Biochemist: Which surface does our nanobody cover on its target, a Mycobacteriales protein of the SipW-cognate signal peptide class?

The target sequence is: MRQVYALAASGLVLGIGATTVAASWVDSTMGDASFRTGTFGIESNVGGGWSSHASSAPGIFTYTPSALLIRPGAFSYGPISLRTVPVSPAASVTLQAATVAGDSTLASALRYRVVKSTTCDASAFSTGTPQFVVGSATVFLSLSTGSAVGAIALPAGGASPGAAVALCFEISLPGTSANWSNSALIGKTATPTWQFSATP

The starting nanobody, numbered sequentially, is: QVQLQESGGGLVQAGGSLRLSCAASGSTFSIDFMGWYRQAPGKEREFVAAIDSGGRTFYADSVKGRFTISRDNAKNTVYLQMNSLKPEDTAVYYCAVSLGYSLLGLYWGQGTQVTVSS

Modelled complex:
Amino acid sequence: MRQVYALAASGLVLGIGATTVAASWVDSTMGDASFRTGTFGIESNVGGGWSSHASSAPGIFTYTPSALLIRPGAFSYGPISLRTVPVSPAASVTLQAATVAGDSTLASALRYRVVKSTTCDASAFSTGTPQFVVGSATVFLSLSTGSAVGAIALPAGGASPGAAVALCFEISLPGTSANWSNSALIGKTATPTWQFSATP
Amino acid sequence: QVQLQESGGGLVQAGGSLRLSCAASGSTFSIDFMGWYRQAPGKEREFVAAIDSGGRTFYADSVKGRFTISRDNAKNTVYLQMNSLKPEDTAVYYCAVSLGYSLLGLYWGQGTQVTVSS
Repeated sequence: MRQVYALAASGLVLGIGATTVAASWVDSTMGDASFRTGTFGIESNVGGGWSSHASSAPGIFTYTPSALLIRPGAFSYGPISLRTVPVSPAASVTLQAATVAGDSTLASALRYRVVKSTTCDASAFSTGTPQFVVGSATVFLSLSTGSAVGAIALPAGGASPGAAVALCFEISLPGTSANWSNSALIGKTATPTWQFSATP
Repeated sequence: QVQLQESGGGLVQAGGSLRLSCAASGSTFSIDFMGWYRQAPGKEREFVAAIDSGGRTFYADSVKGRFTISRDNAKNTVYLQMNSLKPEDTAVYYCAVSLGYSLLGLYWGQGTQVTVSS
């Protein structure tokens, strides 16, 4: 079934899913006389190349960092870049709370921050004026907390994919006396998986 | 296998000092962190201090300002300088090391007794 794009009338209405575009063309396979949008799609890249995700709205896709250092005071860094596919409208992306596989006590003790940065190490969070998506220079958040709605804006694609937005995750088990002393954390693992929600 | 040899425990009067040492041997892997835990009679083991391979130090609130941890990476040895000792510091002190960047696979020493008399 073809999508019939509707780019008419004042105000582009960004809807949930390919079918949320207002005002329909008269068509036996799709109703609305008014609107045609581009093919909505997001790609992500964790360092091995770009991977495409489903084009439904909201576009839901996940991110699991490949390696974590899970001991008190350690920091782990996970890079991921996002972009729209060619001819996609711009996307508004929200980072949802992580789900965590493994030990729940360790999961509850983990903290994280996220910045927009093409560099993904400690300097991304300390030098210049970091552009935080989650947290701040002094605040790490629990894995149960996501970003503000639409905290990550992806430009539209044209003949080429939209300009990439690079993100850097910083994940830590804080080096507090409580975490060092908590024997329930010894010998445990946790694997967080974040979910991104993208709308055109 | 990692083998840990602790030394430096003993009996000391309140206000005194002791220096603990723990040498790690038998490993071909890089040691991530080295540290000290202690266990007083009838109490659970508690964290005292740790130092990572880059020299960052971590202390329990109860010992901060009185105890100093250091390491010699060439000797794979960690030291705990304990000053201004108090009777509540009385415990068996255990050396702990990790070969990985996690609390998985911690290696423990046999412990050394520290007794602080009032």

Structural biologist: It covers two stretches, one around the target's positively charged Arg71 and one around its hydrophobic Trp180 and Ile186. All structures and binding effects here are computed predictions, not experimental findings.

Biochemist: Our reference, the best design so far, begins as that nanobody. Its Asp52 in CDR2 forms a salt bridge with target Arg71, while Tyr101 in CDR3 contacts target Leu69 and shares a backbone hydrogen bond with Ile70. Would adopting p.Asp52Gln with p.Tyr101Ile improve it?

Structural biologist: No, a large setback is predicted. No reliable binding arrangement emerges. Losing the charge pair or the aromatic contact could be responsible.

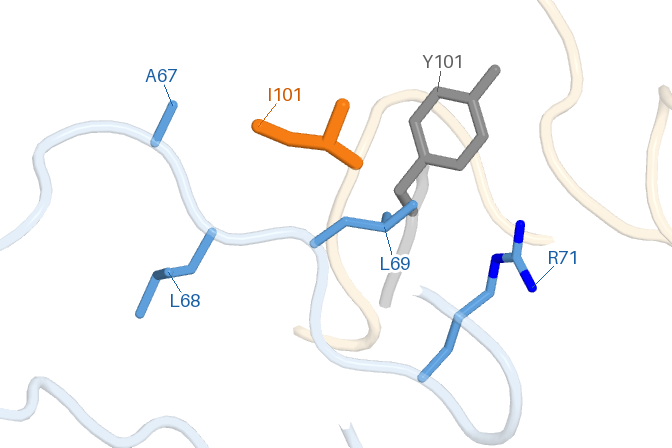
The p.Tyr101Ile edit, old side chain gray and new orange, with target residues including Leu69 and Arg71 in blue. Here and below, any dashes link polar atoms that lie close in one sampled model; the text counts only contacts that most of the models share.

Biochemist: Our Asp32 in CDR1 also forms a salt bridge with target Arg71. How would you classify p.Asp32Tyr?

Structural biologist: As strongly affinity-reducing, by prediction. The mutant cannot be placed confidently, probably because neutral, bulky tyrosine cannot replace the carboxylate.

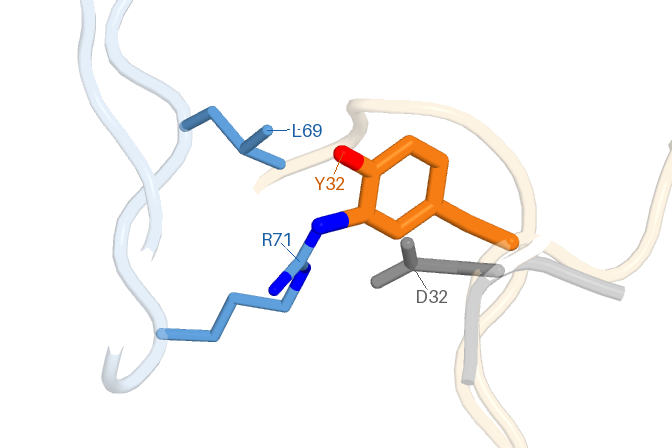
The p.Asp32Tyr edit with target Leu69 and Arg71.

Biochemist: Our Leu103 in CDR3 rests against target Arg71, Pro72 and Ile186, with a backbone hydrogen bond to Ile70. What is the expected effect of p.Leu103Lys?

Structural biologist: It is expected to diminish binding. The new contacts are uncertain, but a positive charge plausibly suits neither the arginine nor the hydrophobic neighbors.

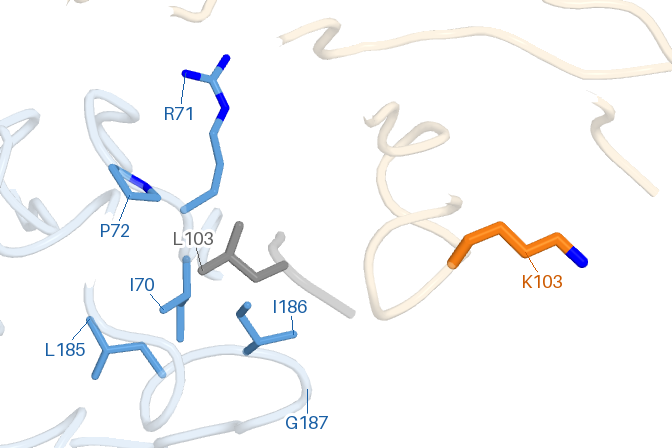
The p.Leu103Lys mutant laid onto the reference pose, with target Ile70, Arg71, Pro72 and Ile186.

Biochemist: Our Phe58 in CDR2 lies against target Gly73, Gly175 and Trp180, and Leu106 in CDR3 touches target Ile186. Does p.Phe58Pro with p.Leu106Thr make a better binder?

Structural biologist: No, a worse one is predicted, without a dependable pose. Both edits remove hydrophobic surface, and proline may distort the backbone, but their effects cannot be separated.

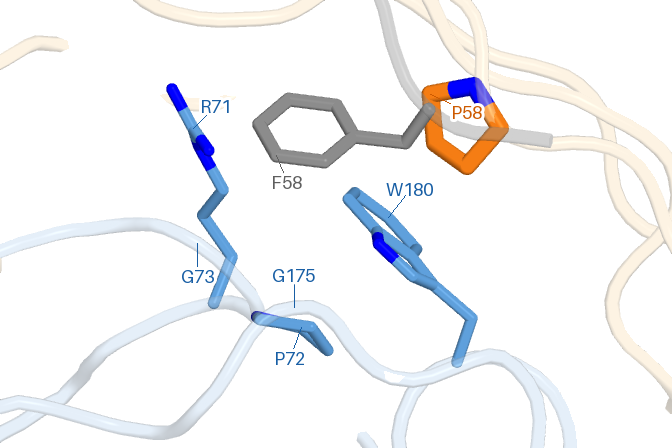
The p.Phe58Pro edit with target Gly73, Gly175 and Trp180.

Biochemist: Is p.Phe58Gln alone, replacing that same ring beside target Trp180, worse than the reference?

Structural biologist: Yes, predicted binding is far worse, and the placement is unclear. Flexible, polar glutamine probably covers the glycines and tryptophan less well than a flat ring.

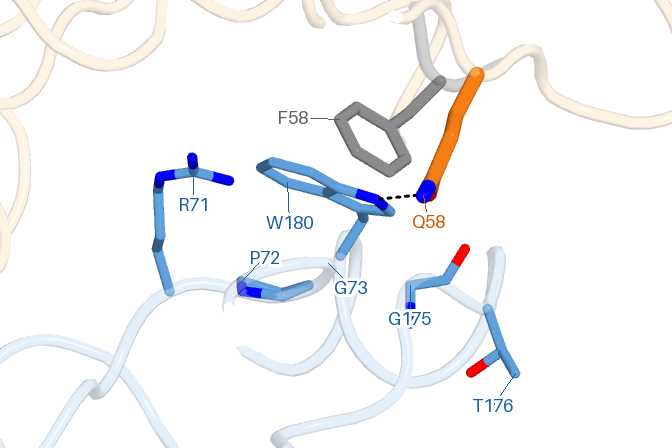
The p.Phe58Gln edit with target Gly73, Gly175 and Trp180.

Biochemist: Would p.Tyr101Asp, replacing our ring against target Leu69, improve the reference?

Structural biologist: No, it is a predicted setback, with no trustworthy pose. Aspartate could still make the backbone hydrogen bond, but its short, charged side chain is likely a poor partner for leucine.

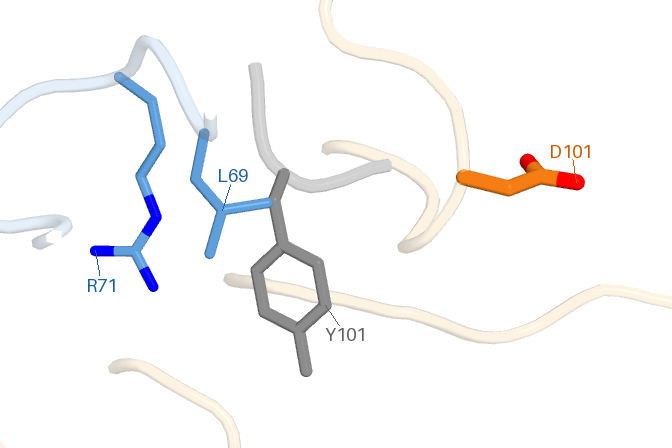
The p.Tyr101Asp mutant laid onto the reference pose, with target Leu69 and Arg71.

Biochemist: Our Phe33 in CDR1 contacts target Trp180, and Leu103 meets target Arg71, Pro72 and Ile186. How does p.Phe33Gln with p.Leu103Tyr classify?

Structural biologist: Affinity-reducing in the model, with the contacts unresolved. Tyrosine may be too bulky for leucine's place, or glutamine too polar beside the tryptophan.

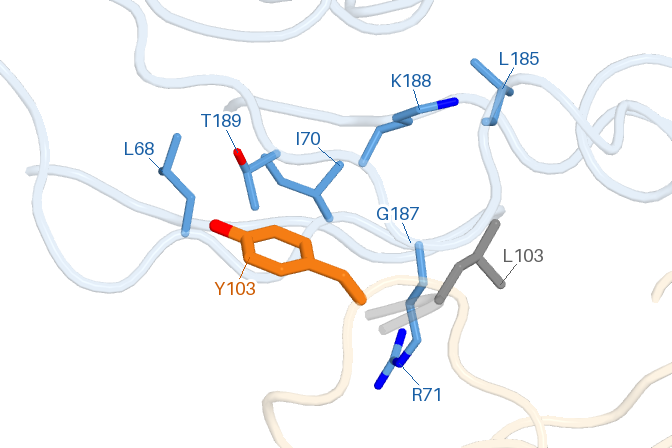
The p.Leu103Tyr edit with target Ile70, Arg71 and Gly187.

Biochemist: What should we expect from p.Phe33Ala, which trims that ring against target Trp180 to a methyl group?

Structural biologist: Enhanced binding is expected, and this mutant becomes the reference. Our Ala33 touches target Arg71 instead. A smaller side chain may let the arginine and tryptophan settle more comfortably against the nanobody.

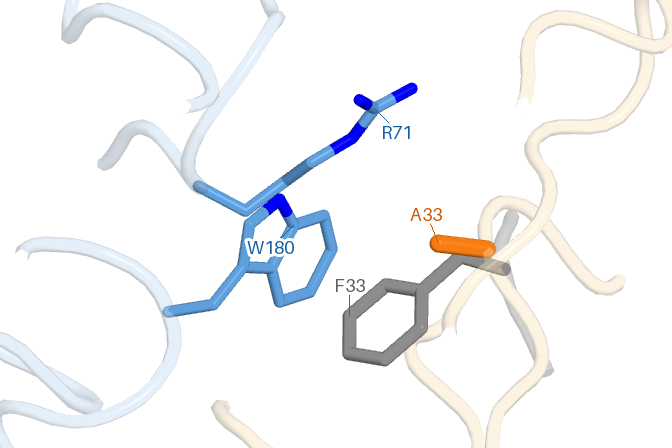
The p.Phe33Ala edit with target Arg71 and Trp180.

Biochemist: Our Asp32 still pairs with target Arg71. Does p.Asp32Ile make a better binder?

Structural biologist: No, a far worse one is predicted, with no convincing pose. Two differently shaped neutral replacements now fare badly, suggesting that the negative charge is what matters.

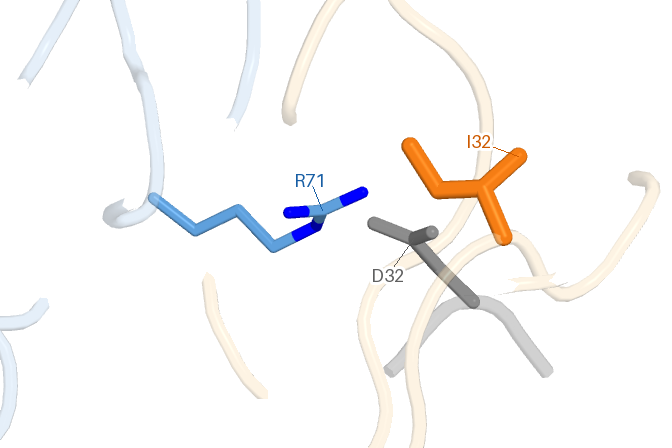
The p.Asp32Ile edit with target Arg71.

Biochemist: Our Ser102 in CDR3 only grazes target Leu69, Ile70 and Arg71. Is p.Ser102Pro worse than the reference?

Structural biologist: No, predicted binding is about equivalent, so serine stays. The pose shifts and proline makes no lasting contact, suggesting that serine had little to lose.

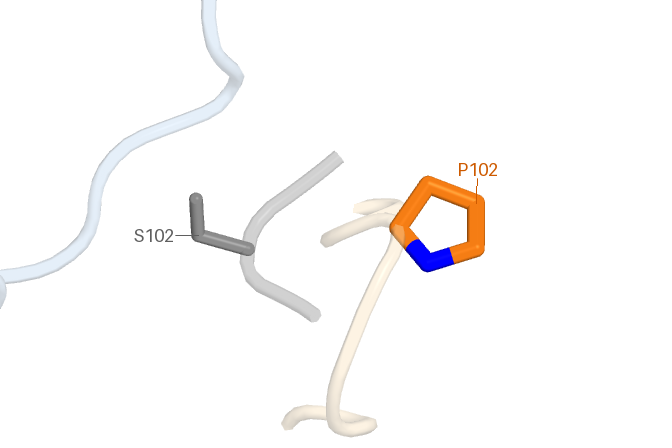
The p.Ser102Pro edit, with the reference laid onto the new pose and no target residue close enough to draw.

Biochemist: Our Ala33 touches target Arg71, while Arg56 in CDR2 brushes target Gly73 and Phe75. Would switching to p.Ala33Met with p.Arg56Ser be an improvement?

Structural biologist: No, a setback is predicted. Our Met33 reaches target Trp180, as phenylalanine did, and Ser56 has no stable contact. That fits a preference for a small residue at 33, although losing the arginine may also matter.

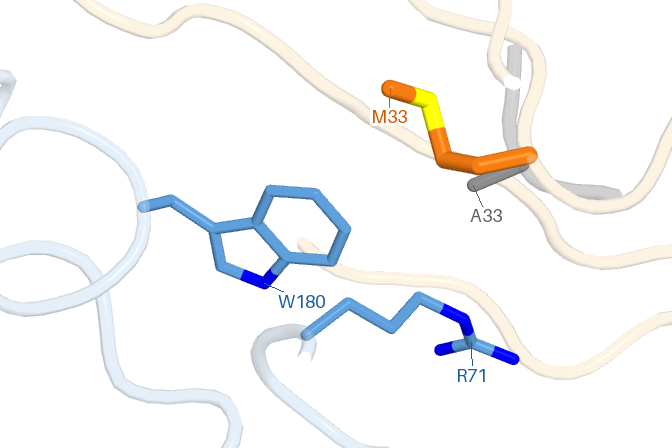
The p.Ala33Met edit with target Arg71 and Trp180.

Biochemist: Our Ser98 in CDR3 has no consistent target contact. Is p.Ser98Trp affinity-enhancing, affinity-reducing or neutral?

Structural biologist: Affinity-enhancing by prediction, so it joins p.Phe33Ala in the reference. The new ring lies against target Arg71 and Trp180. Our Tyr59 gains a backbone hydrogen bond to target Ser177, while our Asp52 loses its salt bridge. The added contacts probably outweigh that loss.

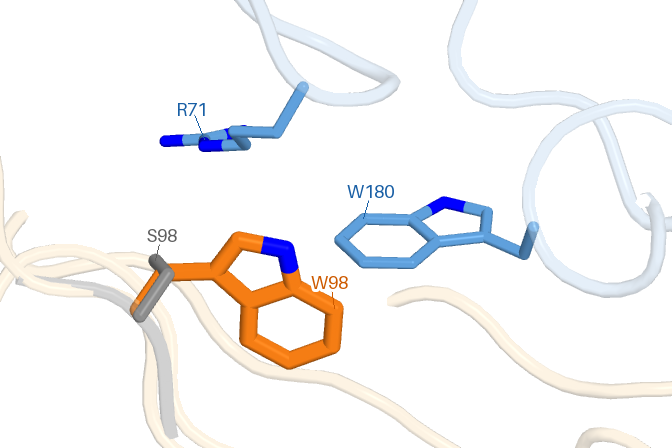
The p.Ser98Trp edit with target Arg71 and Trp180.

Biochemist: With our Trp98 spanning those two residues and Ser102 skimming target Leu69, what is the expected effect of p.Trp98Phe with p.Ser102Tyr?

Structural biologist: Essentially none is expected, so the reference stands. Our Phe98 touches only target Trp180, and Tyr102 rests on target Leu69. The Asp52 salt bridge returns and the Tyr59 hydrogen bond disappears, so gains and losses may cancel.

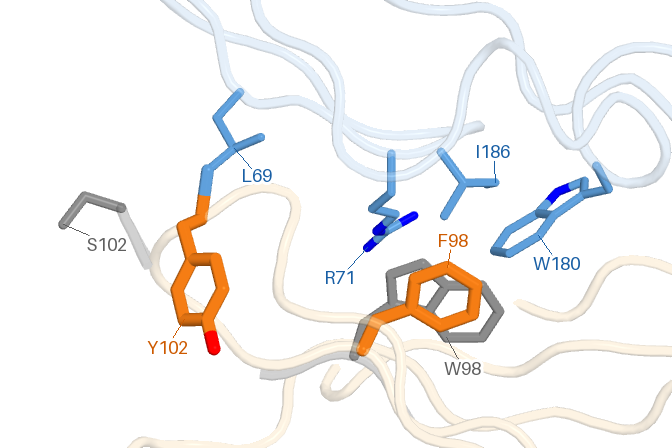
The p.Trp98Phe and p.Ser102Tyr edits with target Leu69, Arg71, Trp180 and Ile186.

Biochemist: Does p.Trp98Lys, replacing our ring against target Arg71 and Trp180, make a better binder?

Structural biologist: No, a much worse one is predicted, and its position on the target is uncertain. Lysine gives up the aromatic surface and probably brings a repelling charge near the arginine.

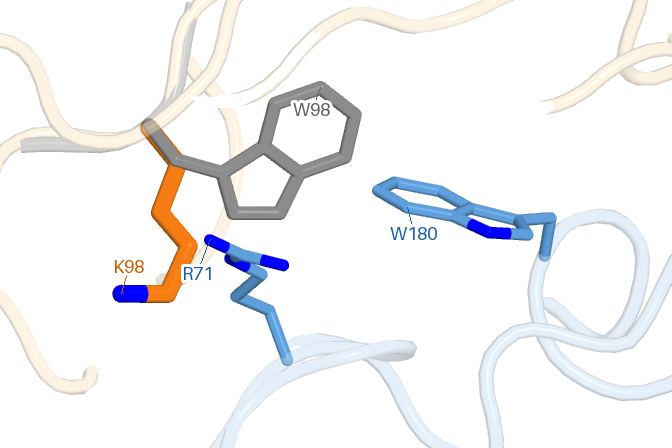
The p.Trp98Lys mutant laid onto the reference pose, with target Arg71 and Trp180.

Biochemist: Our Phe58 still covers target Gly73, Gly175 and Trp180. Is p.Phe58Tyr worse at binding?

Structural biologist: No, it is modelled as about equivalent, and the reference is unchanged. Tyrosine keeps the Gly175 and Trp180 contacts, which may suffice. Our Arg56 and Tyr59 lose their hydrogen bonds to target Gly73 and Ser177, perhaps offset because Arg56 no longer sits near the like charge of target Arg71.

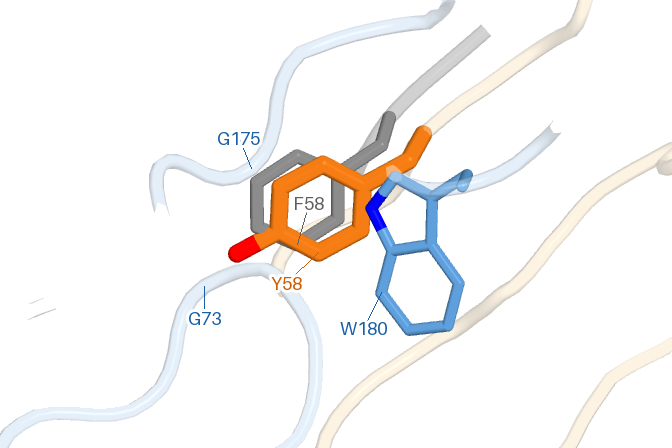
The p.Phe58Tyr edit with target Gly73, Gly175 and Trp180.

Biochemist: Take that same Phe58, and our Leu106 against target Ile186. Would p.Phe58Trp with p.Leu106Arg improve the reference?

Structural biologist: Yes, an improvement is predicted, and both edits are carried forward. Our Trp58 covers target Gly73, Gly175 and Trp180, and Arg106 keeps the contact with target Ile186. The pose shifts, and our Arg56 is no longer close to target Arg71. A broader ring or reduced repulsion might help, but neither edit can be credited alone.

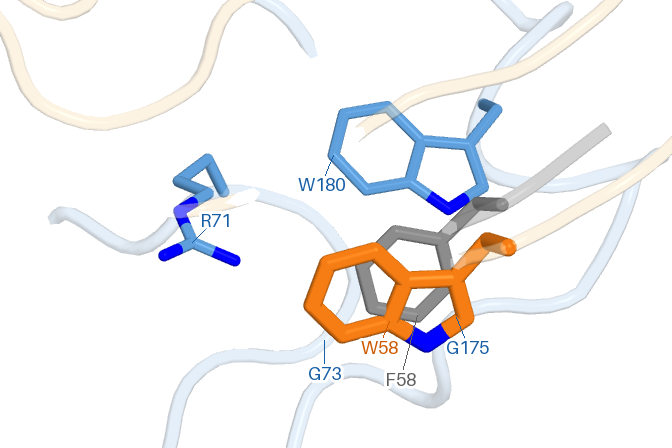
The p.Phe58Trp edit with target Arg71, Gly73, Gly175 and Trp180.

Biochemist: Our Gly54 in CDR2 makes no persistent target contact. How would you classify p.Gly54Asp?

Structural biologist: Neutral in the prediction, so glycine stays. Aspartate finds no steady partner either, suggesting that extra negative charge does little without one.

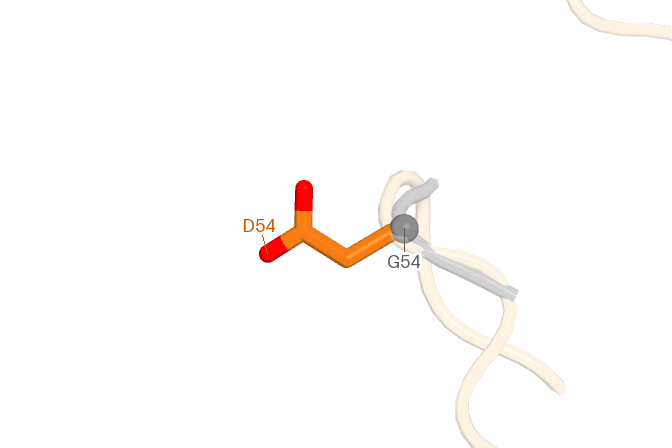
The p.Gly54Asp edit, with no target residue close enough to draw.

Biochemist: What is expected of p.Trp58Ser, which removes our ring from target Gly73, Gly175 and Trp180?

Structural biologist: Diminished binding is expected. Serine hydrogen-bonds to the backbone of target Gly175, and our Ala33 gains contact with target Trp180, but these apparently cannot replace the ring's broad coverage.

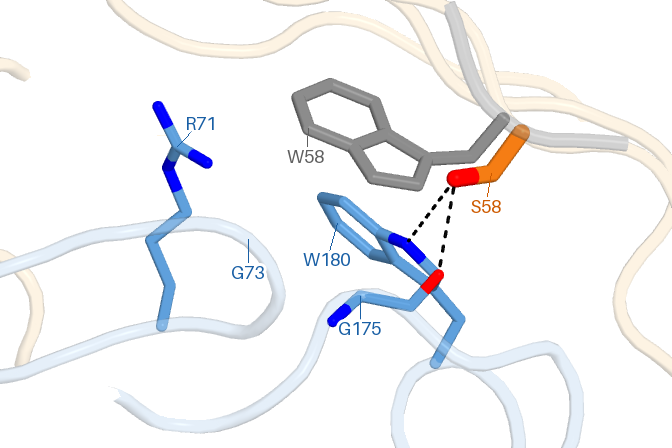
The p.Trp58Ser edit with target Arg71, Gly73, Gly175 and Trp180.

Biochemist: Which design is best overall?

Structural biologist: The one carrying p.Phe33Ala, p.Phe58Trp, p.Ser98Trp and p.Leu106Arg. It is predicted to bind far better than the starting nanobody, with a confidently modelled interface.

Its sequence is: QVQLQESGGGLVQAGGSLRLSCAASGSTFSIDAMGWYRQAPGKEREFVAAIDSGGRTWYADSVKGRFTISRDNAKNTVYLQMNSLKPEDTAVYYCAVWLGYSLLGRYWGQGTQVTVSS

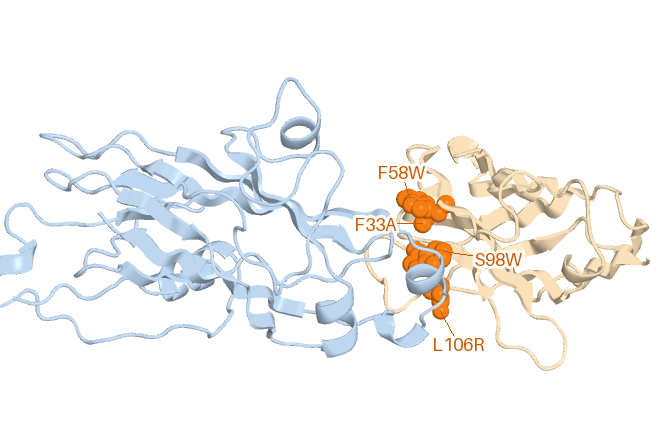
The whole final complex, target pale blue and binder pale orange, with side chains that differ from the start as orange spheres.

Biochemist: So what does this target want from a binder?

Structural biologist: The predictions favor acidic partners for its Arg71 and aromatic surfaces around its Trp180. In the final design, our Asp32 and Asp52 both pair with that arginine. The evidence is strongest for Asp32, since the Asp52 bridge comes and goes.

They also favor rings at binder positions 58 and 98, with Trp98 touching both of those target residues, and a small side chain at 33. Our Tyr37, Phe47 and Ala50 complete the surroundings of target Trp180, though no mutant tests them. Leucine suits position 103, against target Leu69, Ile70 and Arg71, while our Arg106, against target Ile186, is supported only in combination with Trp58.

The predictions argue against replacing Asp32 with a bulky neutral residue, exchanging the ring at 58 for a smaller polar side chain, placing aspartate at 101, or putting lysine at 98 or 103, close to the target's arginine.